Side-chain changes in an antibody Fv against an RND efflux permease

The antibody covered a patch of strands and neighbouring helices on an efflux RND transporter permease subunit from Gammaproteobacteria, possibly a single domain of it. The strands offered arginines and phenylalanines, and the helices glutamates and small nonpolar side chains. Nothing here was made or tested: all structures and binding effects were predictions.

Target: VQVNAIAPALTPVEIEKQVTVLVERALAGTPGLESLRSFSRNGFAQLTAVFSDKVDVYFARQQVNERLCEVRNTLPPGVEVRL

Starting design: VH: QVQLVQSGAEVKKPGSSVKVSCKASGGTHDKYLIGWVRQAPGQGLEWVGSVIMSSGTANYARKFQGRVTITADKSSNIAYMELTSLRFEDTAVYYCARSDSLYSYYGRTTPIQVLEVWGQGTTVTVSS VL: QSALTQPPSASGSPGQSVTISCTGTYNDNPGDLYESWYQQHAGKVPKLMIFEGRPADSGVPDRFSGSKSGNTASLTVSGLQAEDEADYYCSSSNVRLGILVFGGGTKLTVL

Modelled complex:
């Protein structure tokens, strides 16, 4: 499951601190999550959540989306986050 | 507006050593990586190695292991690549290149080897 | 360690689309690999065009795109223009091992 964040005005360090870390915290503890890795570049971040083979992909995407809805209010204005 | 400026062209004899410098300026953080890529005349790009400027941690292509040393002077923002026991086939343009992109895994952050800004190149000619 | 294979050449007429392949042998965890594409005009320094299938920055035309399926990454140049004539290199970065590998390069000719 991939989460993309677009933040055109932010540098890689700003995106890591203000977007990537917050989204990582929001996804942490998701049932069946085995690993979470990310990269941060100018104006863009991508997070990759890897789930156990025992987890239905629809369920995993639903859990991630619910947590993203909760975190959107904490992100800087103008940041777009989607699956 | 990151800029990379490399030292000038070198003419060397077989068996000698060369040390190329790469000065970085302009950037917004100090966790960047400098990679070294060479290109022999008429040939493709070949990765030599890299150094993370903040830690001095270096990695080398297997082909160059034992002949190359890549170092960082964090205080001056200069990276160095030294290649020893030069051969005729080491004749190439040597580029430094910078990556500011960051990889994160469970709170640990490290630069990705994606070469976003390139130096002008340093021509090293090995001839007798 | 990985090796990346590209066709040595590719060509197309102005306005057409051209796809350049890059096939790797992956002995590593695929989740540790990041793919990039570089463009090099004759006599110039290389330029990063694509990182993980997307244009690397706003200066890269939208007609450049990347994709990956299995062990093969692809660069597609649509709406081919004369200035697209250049050498193109794929690369694979292994973040766990801290290494980078380039493909052998593809010379793109605009007919």
């Amino acid at each position: 499951v991939q989460v993309n964040a677009i933040a055109p005005a932010l540098t890689p360090v700003e995106i890591e601190k203000q977007v990537t870390v917050l989204v990582e915290r929001a996804l942490a503890g998701t049932p069946g999550l085995e690993s979470l890795r990310s990269f941060s570049r100018n104006g863009f971040a991508q997070l990759t959540a890897v789930f156990s083979d025992k987890v239905d992909v629809y369920f995993a995407r639903q859990q991630v989306n619910e947590r993203l809805c909760e975190v959107r209010n904490t992100l800087p204005p103008g940041v777009e986050v989607r699956l | 507006q990151v800029q990379l400026v490399q030292s000038g062209a070198e003419v060397k004899k077989p068996g000698s050593s060369v040390k190329v410098s790469c000065k970085a300026s302009g950037g917004t953080h100090d966790k960047y990586l400098i990679g070294w890529v060479r290109q022999a005349p008429g040939q493709g790009l070949e990765w030599v190695g890299s150094v993370i400027m903040s830690s001095g941690t270096a990695n080398y292509a297997r082909k160059f292991q034992g002949r190359v040393t890549i170092t960082a002077d964090k205080s001056s923002n200069i990276a160095y690549m030294e290649l020893t026991s030069l051969r005729f086939e080491d004749t190439a343009v040597y580029y430094c290149a910078r990556s500011d992109s960051l990889y994160s895994y469970y709170g640990r952050t490290t630069p990705i080897q994606v070469l976003e800004v390139w130096g002008q190149g340093t021509t090293v000619t090995v001839s007798s | 360690q990985s090796a990346l294979t590209q066709p040595p050449s590719a060509s197309g007429s102005p306005g057409q689309s051209v796809t350049i392949s890059c096939t790797g042998t992956y002995n590593d965890n695929p989740g540790d690999l990041y793919e990039s594409w570089y463009q090099q005009h004759a006599g110039k320094v290389p330029k990063l065009m694509i990182f993980e299938g997307r244009p690397a920055d706003s200066g890269v035309p939208d007609r450049f795109s990347g994709s990956k399926s299995g062990n093969t990454a692809s660069l597609t140049v649509s709406g081919l223009q004369a200035e697209d004539e250049a050498d193109y290199y794929c690369s694979s970065s292994n973040v766990r091992l801290g290494i980078l590998v380039f493909g052998g390069g593809t010379k793109l000719t605009v007919l």

Numbering ran sequentially along each chain. Antibody residues are marked VH or VL, and unmarked residues belong to the target. Each variant was built on the working design, the best so far, and compared with it.

VL p.Phe51Val shrank a framework residue that lay against Phe39 and Arg41. Predicted binding was about the same, and the mutation was not kept. Valine still reached both, while VH Ser101 and VH Val114 picked up contact with Phe39, perhaps making up for the ring.

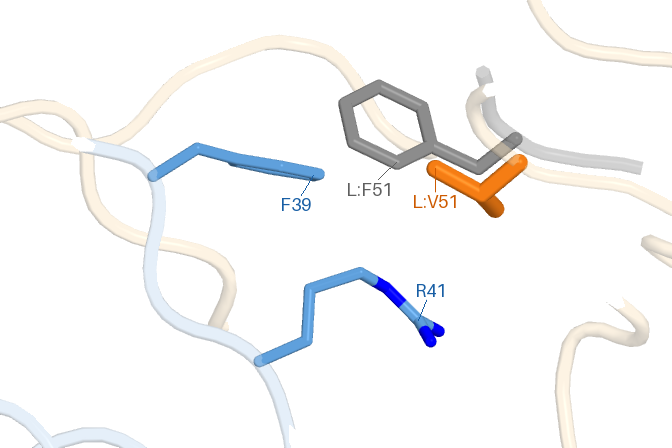
VL p.Phe51Val beside Phe39 and Arg41, with the old side chain gray, the new one orange and target residues blue. These views use one predicted model apiece and draw its polar contacts as dashes; the description keeps to bonds found in a majority of the models.

VH p.Thr28Ala + VH p.Ser101Gln replaced a threonine that grazed Thr11 and a CDR-H3 serine hydrogen-bonded to Arg41. The variant was predicted to bind far more weakly. It could not be placed reliably on the target. Glutamine may have been too long for the serine's space, though neither mutation was tried alone.

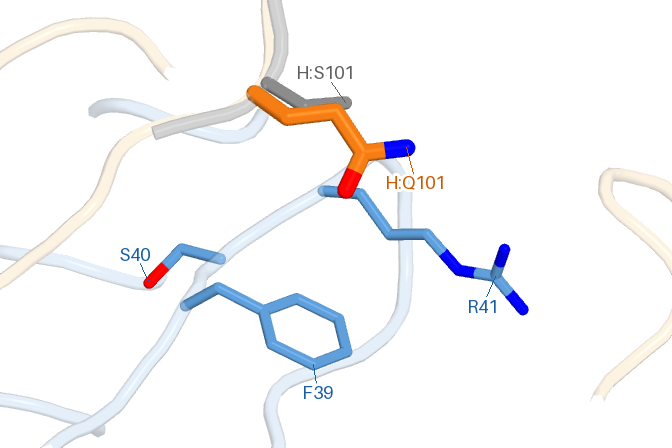
VH p.Ser101Gln with Phe39, Ser40 and Arg41.

VH p.Tyr106Leu removed a ring that only brushed Glu34, Ser35 and Leu36. Modelled binding hardly moved. Leucine found no lasting contact and VH Tyr105 settled against Leu36, suggesting that the lost ring had contributed little.

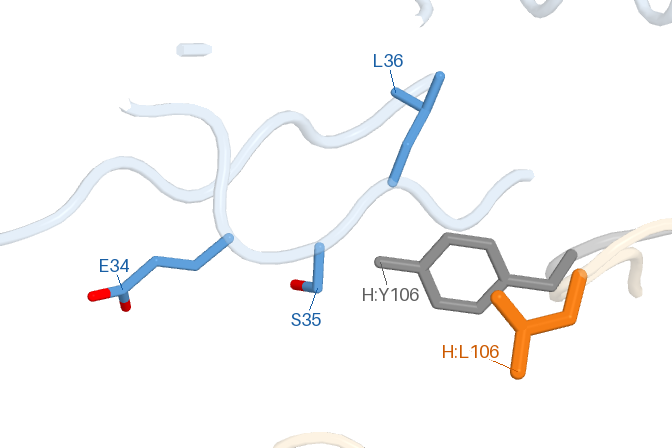
VH p.Tyr106Leu near Glu34, Ser35 and Leu36.

VH p.Asp100Tyr + VL p.Arg96Leu changed an aspartate just within reach of Pro12 and an arginine with no regular target contact. This pair was predicted to bind more weakly. No dependable bound structure emerged, and the sparse original contacts did not explain the loss.

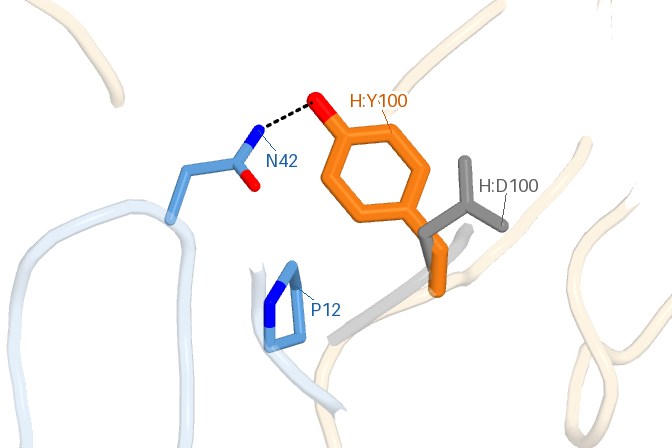
VH p.Asp100Tyr with Pro12 and Asn42.

VH p.Ser101Tyr + VL p.Phe51Gln altered two neighbours of Arg41, the second of which also touched Phe39. Weaker binding was predicted. The antibody's position became uncertain, possibly from crowding by tyrosine, the loss of a nonpolar surface, or both.

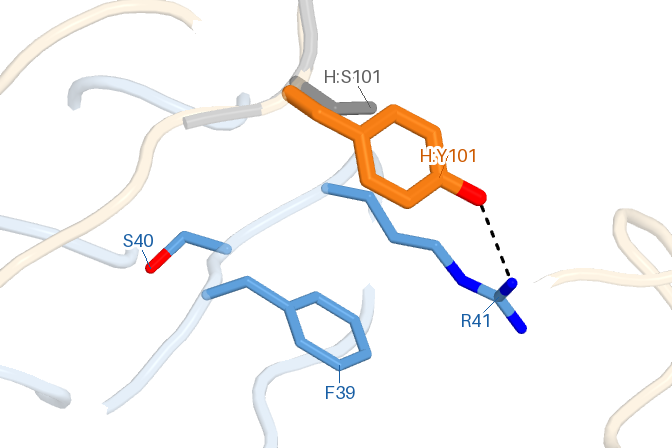
VH p.Ser101Tyr with Phe39, Ser40 and Arg41.

VH p.Asp100Glu lengthened the acid at the edge of Pro12. It was predicted to bind about as tightly as before and was left behind. Glutamate remained peripheral, and a new hydrogen bond from VH Ser104 to Glu16 brought no evident benefit.

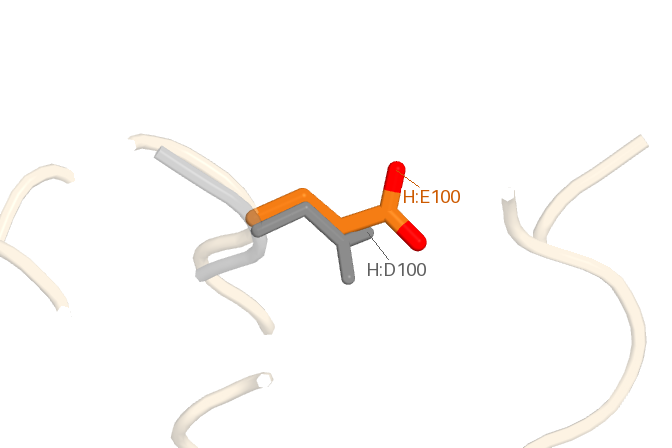
VH p.Asp100Glu, with no target residue close enough to be drawn.

VH p.Ser101Tyr on its own replaced the serine bonded to Arg41. The antibody was again predicted to bind more weakly, and had no well-defined placement. Tyrosine was thus enough to cause a loss without the VL mutation, probably because this site had little room.

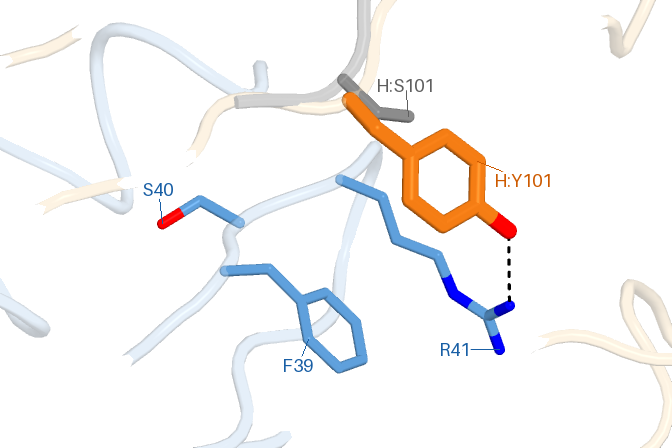
VH p.Ser101Tyr alone, with Phe39, Ser40 and Arg41.

VH p.Ser104Asn + VH p.Thr109Glu changed a serine whose backbone paired with that of Ser38 and a threonine hydrogen-bonded to Glu16. The prediction was for weaker binding, with no trustworthy structure of the complex. Repulsion between the new glutamate and Glu16 was plausible, but asparagine's share was unknown.

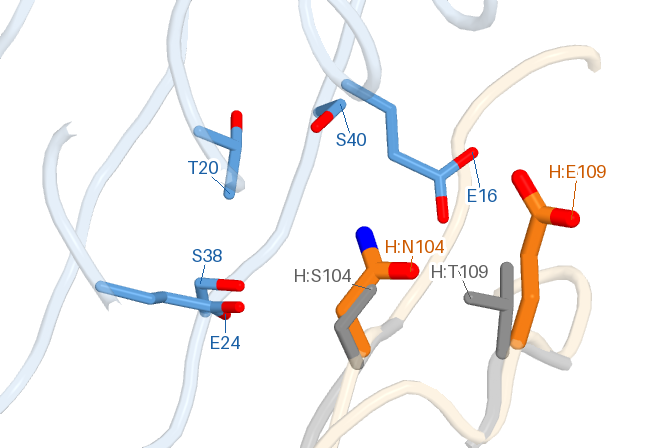
VH p.Ser104Asn + VH p.Thr109Glu with Glu16, Thr20, Glu24, Ser38 and Ser40.

VL p.Arg54Lys exchanged the CDR-L2 arginine resting on Phe44. Expected binding stayed level, so arginine remained. Lysine made no persistent contact, which suggested that touching Phe44 mattered little.

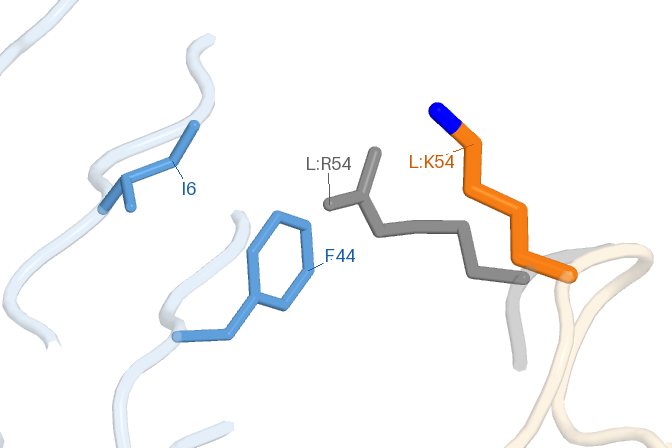
VL p.Arg54Lys near Ile6 and Phe44.

VH p.Ser104Asp + VL p.Gly31Asp put acids in place of the serine paired with Ser38 and a glycine skimming Arg37. The result was predicted to bind more weakly and could not be positioned with confidence. VH Asp104 would have faced the like charges of Glu16 and Glu24, although losing glycine could also have strained CDR-L1.

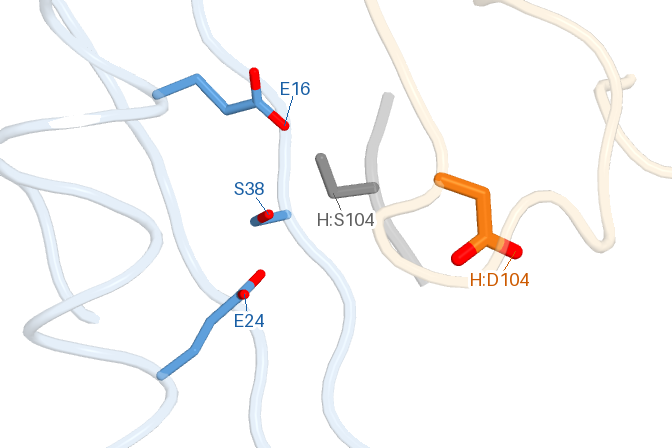
VH p.Ser104Asp near Glu16, Glu24 and Ser38, with the variant laid onto the earlier design's pose.

VH p.Ser104Arg replaced that same serine, whose contact was the backbone bond to Ser38. This variant was predicted to bind far more tightly and became the working design. Arginine preserved the bond, lay along Glu16, Val21 and Glu24, and formed a salt bridge with Glu24. Its length and positive charge apparently let one residue engage both the strand and the acidic helical surface.

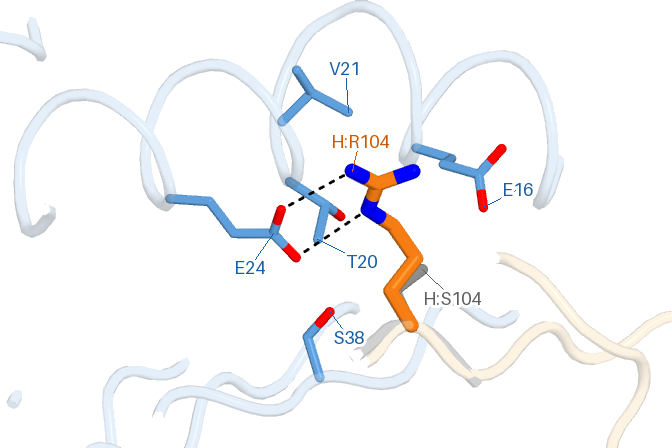
VH p.Ser104Arg with Glu16, Thr20, Val21, Glu24 and Ser38.

VH p.Ser101Thr + VH p.Ile112Val changed the serine at Arg41 and an isoleucine touching Phe39. No clear difference in binding was predicted, and neither was kept. Threonine held the Arg41 hydrogen bond and reached Phe39, while valine lost contact and VL Arg96 came near the like-charged Arg37. Small gains and losses may have cancelled.

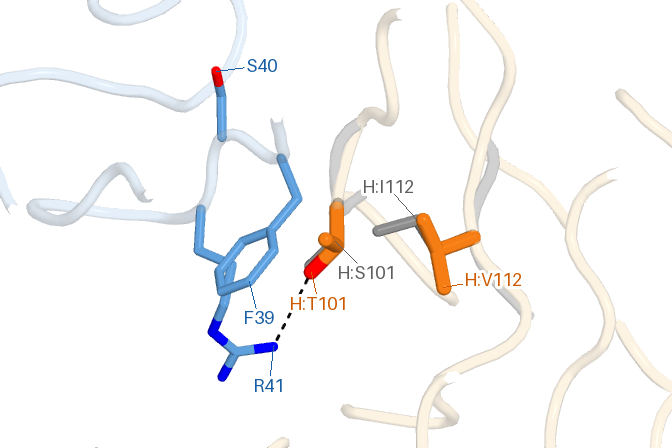
VH p.Ser101Thr + VH p.Ile112Val with Phe39, Ser40 and Arg41.

VH p.Glu116Leu + VL p.Tyr34Gln replaced a glutamate salt-bridged to Arg41 and a tyrosine lying against Phe39. Together they were predicted to bind more weakly. Glutamine still touched Phe39, but leucine made no stable contact and VH Ser101 also let go of Arg41. Losing either the charge pair or the ring could have been responsible.

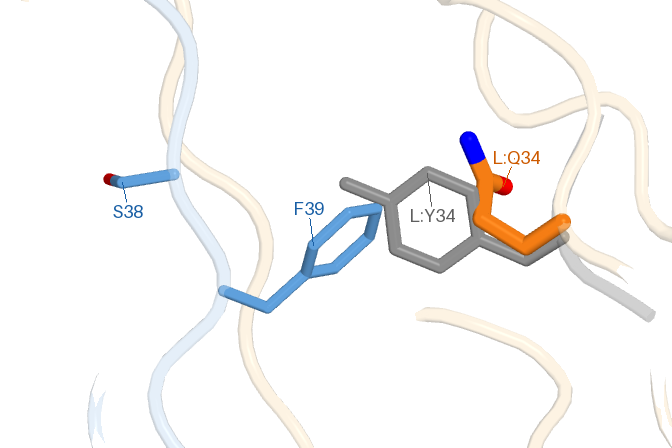
VL p.Tyr34Gln with Ser38 and Phe39.

VL p.Tyr34Thr changed only the tyrosine on Phe39. It too was predicted to bind more weakly. Threonine stayed in contact, VH Tyr103 reached Phe39 and VH Arg104 gained a salt bridge to Glu16, yet these did not compensate. A broad aromatic face probably suited Phe39 better than a small polar group.

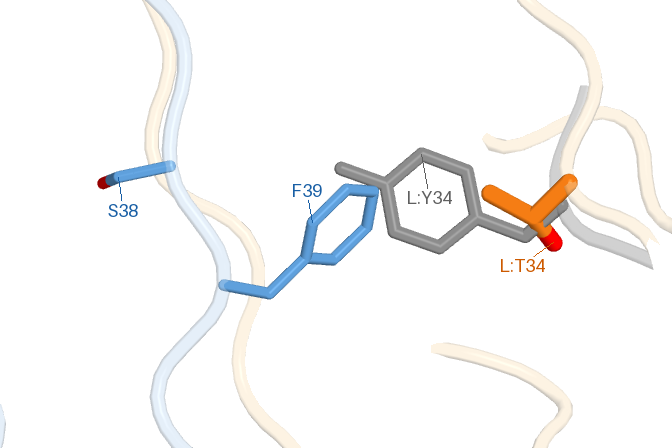
VL p.Tyr34Thr with Ser38 and Phe39.

VH p.Tyr105Gln swapped out a ring leaning on Arg37. Predicted binding was essentially unchanged, and tyrosine stayed. Glutamine rested on Arg37 as well, so this contact seemed not to need an aromatic residue.

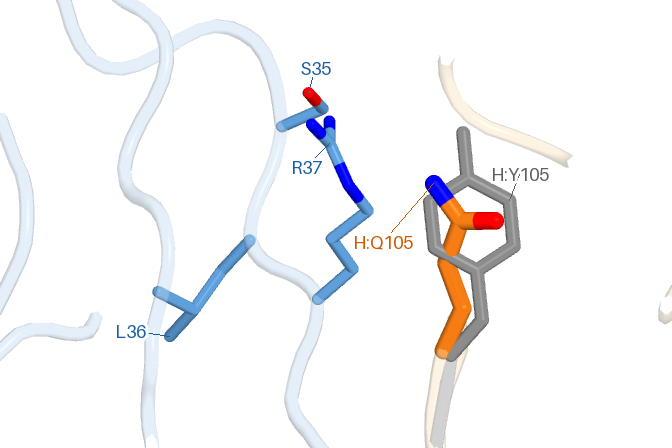
VH p.Tyr105Gln with Ser35, Leu36 and Arg37.

VH p.Arg104Ala truncated the arginine spanning Glu16, Val21 and Glu24. The antibody was then predicted to bind far more weakly. The backbone bond to Ser38 survived, but the side-chain contacts vanished, as did the hydrogen bond from VH Thr109 to Glu16. This pointed to the arginine side chain as the source of the earlier gain.

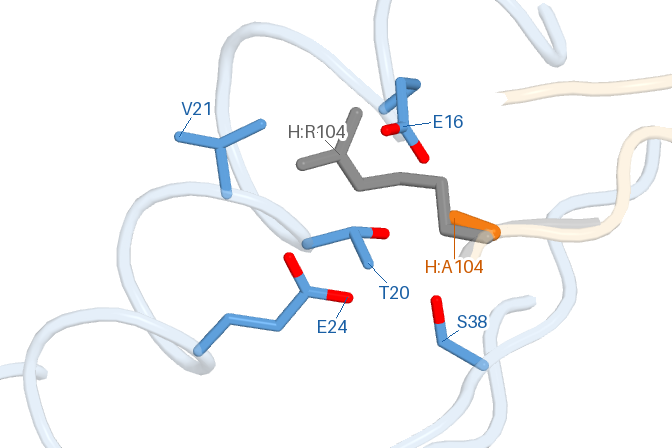
VH p.Arg104Ala with Glu16, Thr20, Val21, Glu24 and Ser38.

VH p.Ser101Thr + VH p.Leu102Tyr changed the serine at Arg41 and a leucine that lay on Pro12 and Val13 and paired its backbone with Ser40. The combination was predicted to bind more tightly, and both mutations entered the working design. Threonine retained Arg41 and added Phe39, though VH Ile112 lost that contact. Tyrosine kept Pro12 and Ser40 but left Val13, and VH Arg104 gained a salt bridge to Glu16. Aromatic rings often sit well on proline, but neither mutation was tried alone, so the credit belonged to the pair.

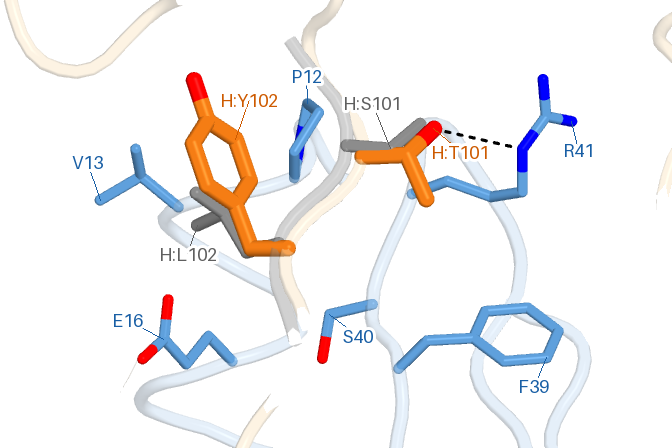
VH p.Ser101Thr + VH p.Leu102Tyr with Pro12, Val13, Glu16, Phe39, Ser40 and Arg41.

VH p.Tyr103Glu + VL p.Tyr34Asp replaced tyrosines resting on Arg37 and Phe39, respectively. This variant was predicted to bind far more weakly and was dropped. Both acids formed salt bridges with Arg37 and touched Phe39. The bridges presumably could not repay the loss of the rings and the cost of placing charges beside a nonpolar side chain.

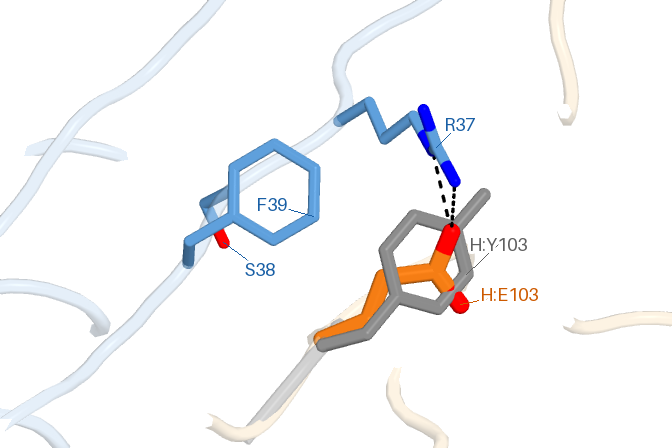
VH p.Tyr103Glu with Arg37, Ser38 and Phe39.

The best design overall carried VH p.Ser101Thr + VH p.Leu102Tyr + VH p.Ser104Arg. It was predicted to bind far more tightly than the start, with moderate confidence in the modelled interface.

Final design: VH: QVQLVQSGAEVKKPGSSVKVSCKASGGTHDKYLIGWVRQAPGQGLEWVGSVIMSSGTANYARKFQGRVTITADKSSNIAYMELTSLRFEDTAVYYCARSDTYYRYYGRTTPIQVLEVWGQGTTVTVSS VL: QSALTQPPSASGSPGQSVTISCTGTYNDNPGDLYESWYQQHAGKVPKLMIFEGRPADSGVPDRFSGSKSGNTASLTVSGLQAEDEADYYCSSSNVRLGILVFGGGTKLTVL

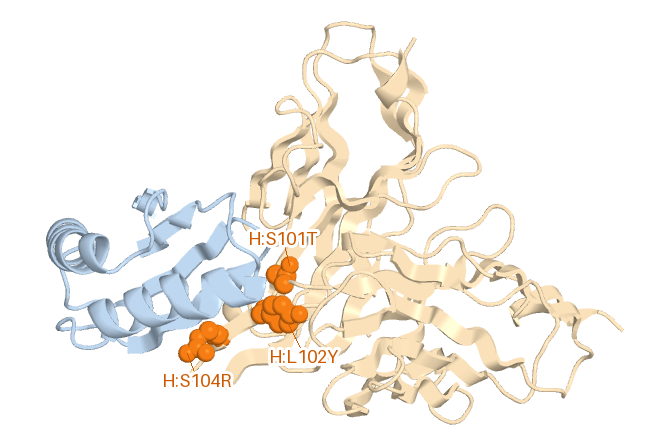
The whole final complex, with the target pale blue, the antibody pale orange and side chains that differ from the start as orange spheres.

The predictions favored a CDR-H3 paired through its backbone with Ser38 and Ser40, and above all a long, positive side chain at VH 104 reaching Glu16 and Glu24. They also favored a small hydroxyl residue at VH 101 beside Arg41, with threonine there and tyrosine at VH 102 as the best combination tried. Phe39 was best served by tyrosine at VL 34. VH Tyr103 on Arg37, VH Thr109 on Glu16 and VH Glu116 on Arg41 appeared worth keeping, though each was changed only in a pair. VH 105, VH 106, VL 51 and VL 54 each tolerated a replacement. The predictions argued against bulk at VH 101, acids facing the helical glutamates, and trading the rings around Phe39 and Arg37 for salt bridges.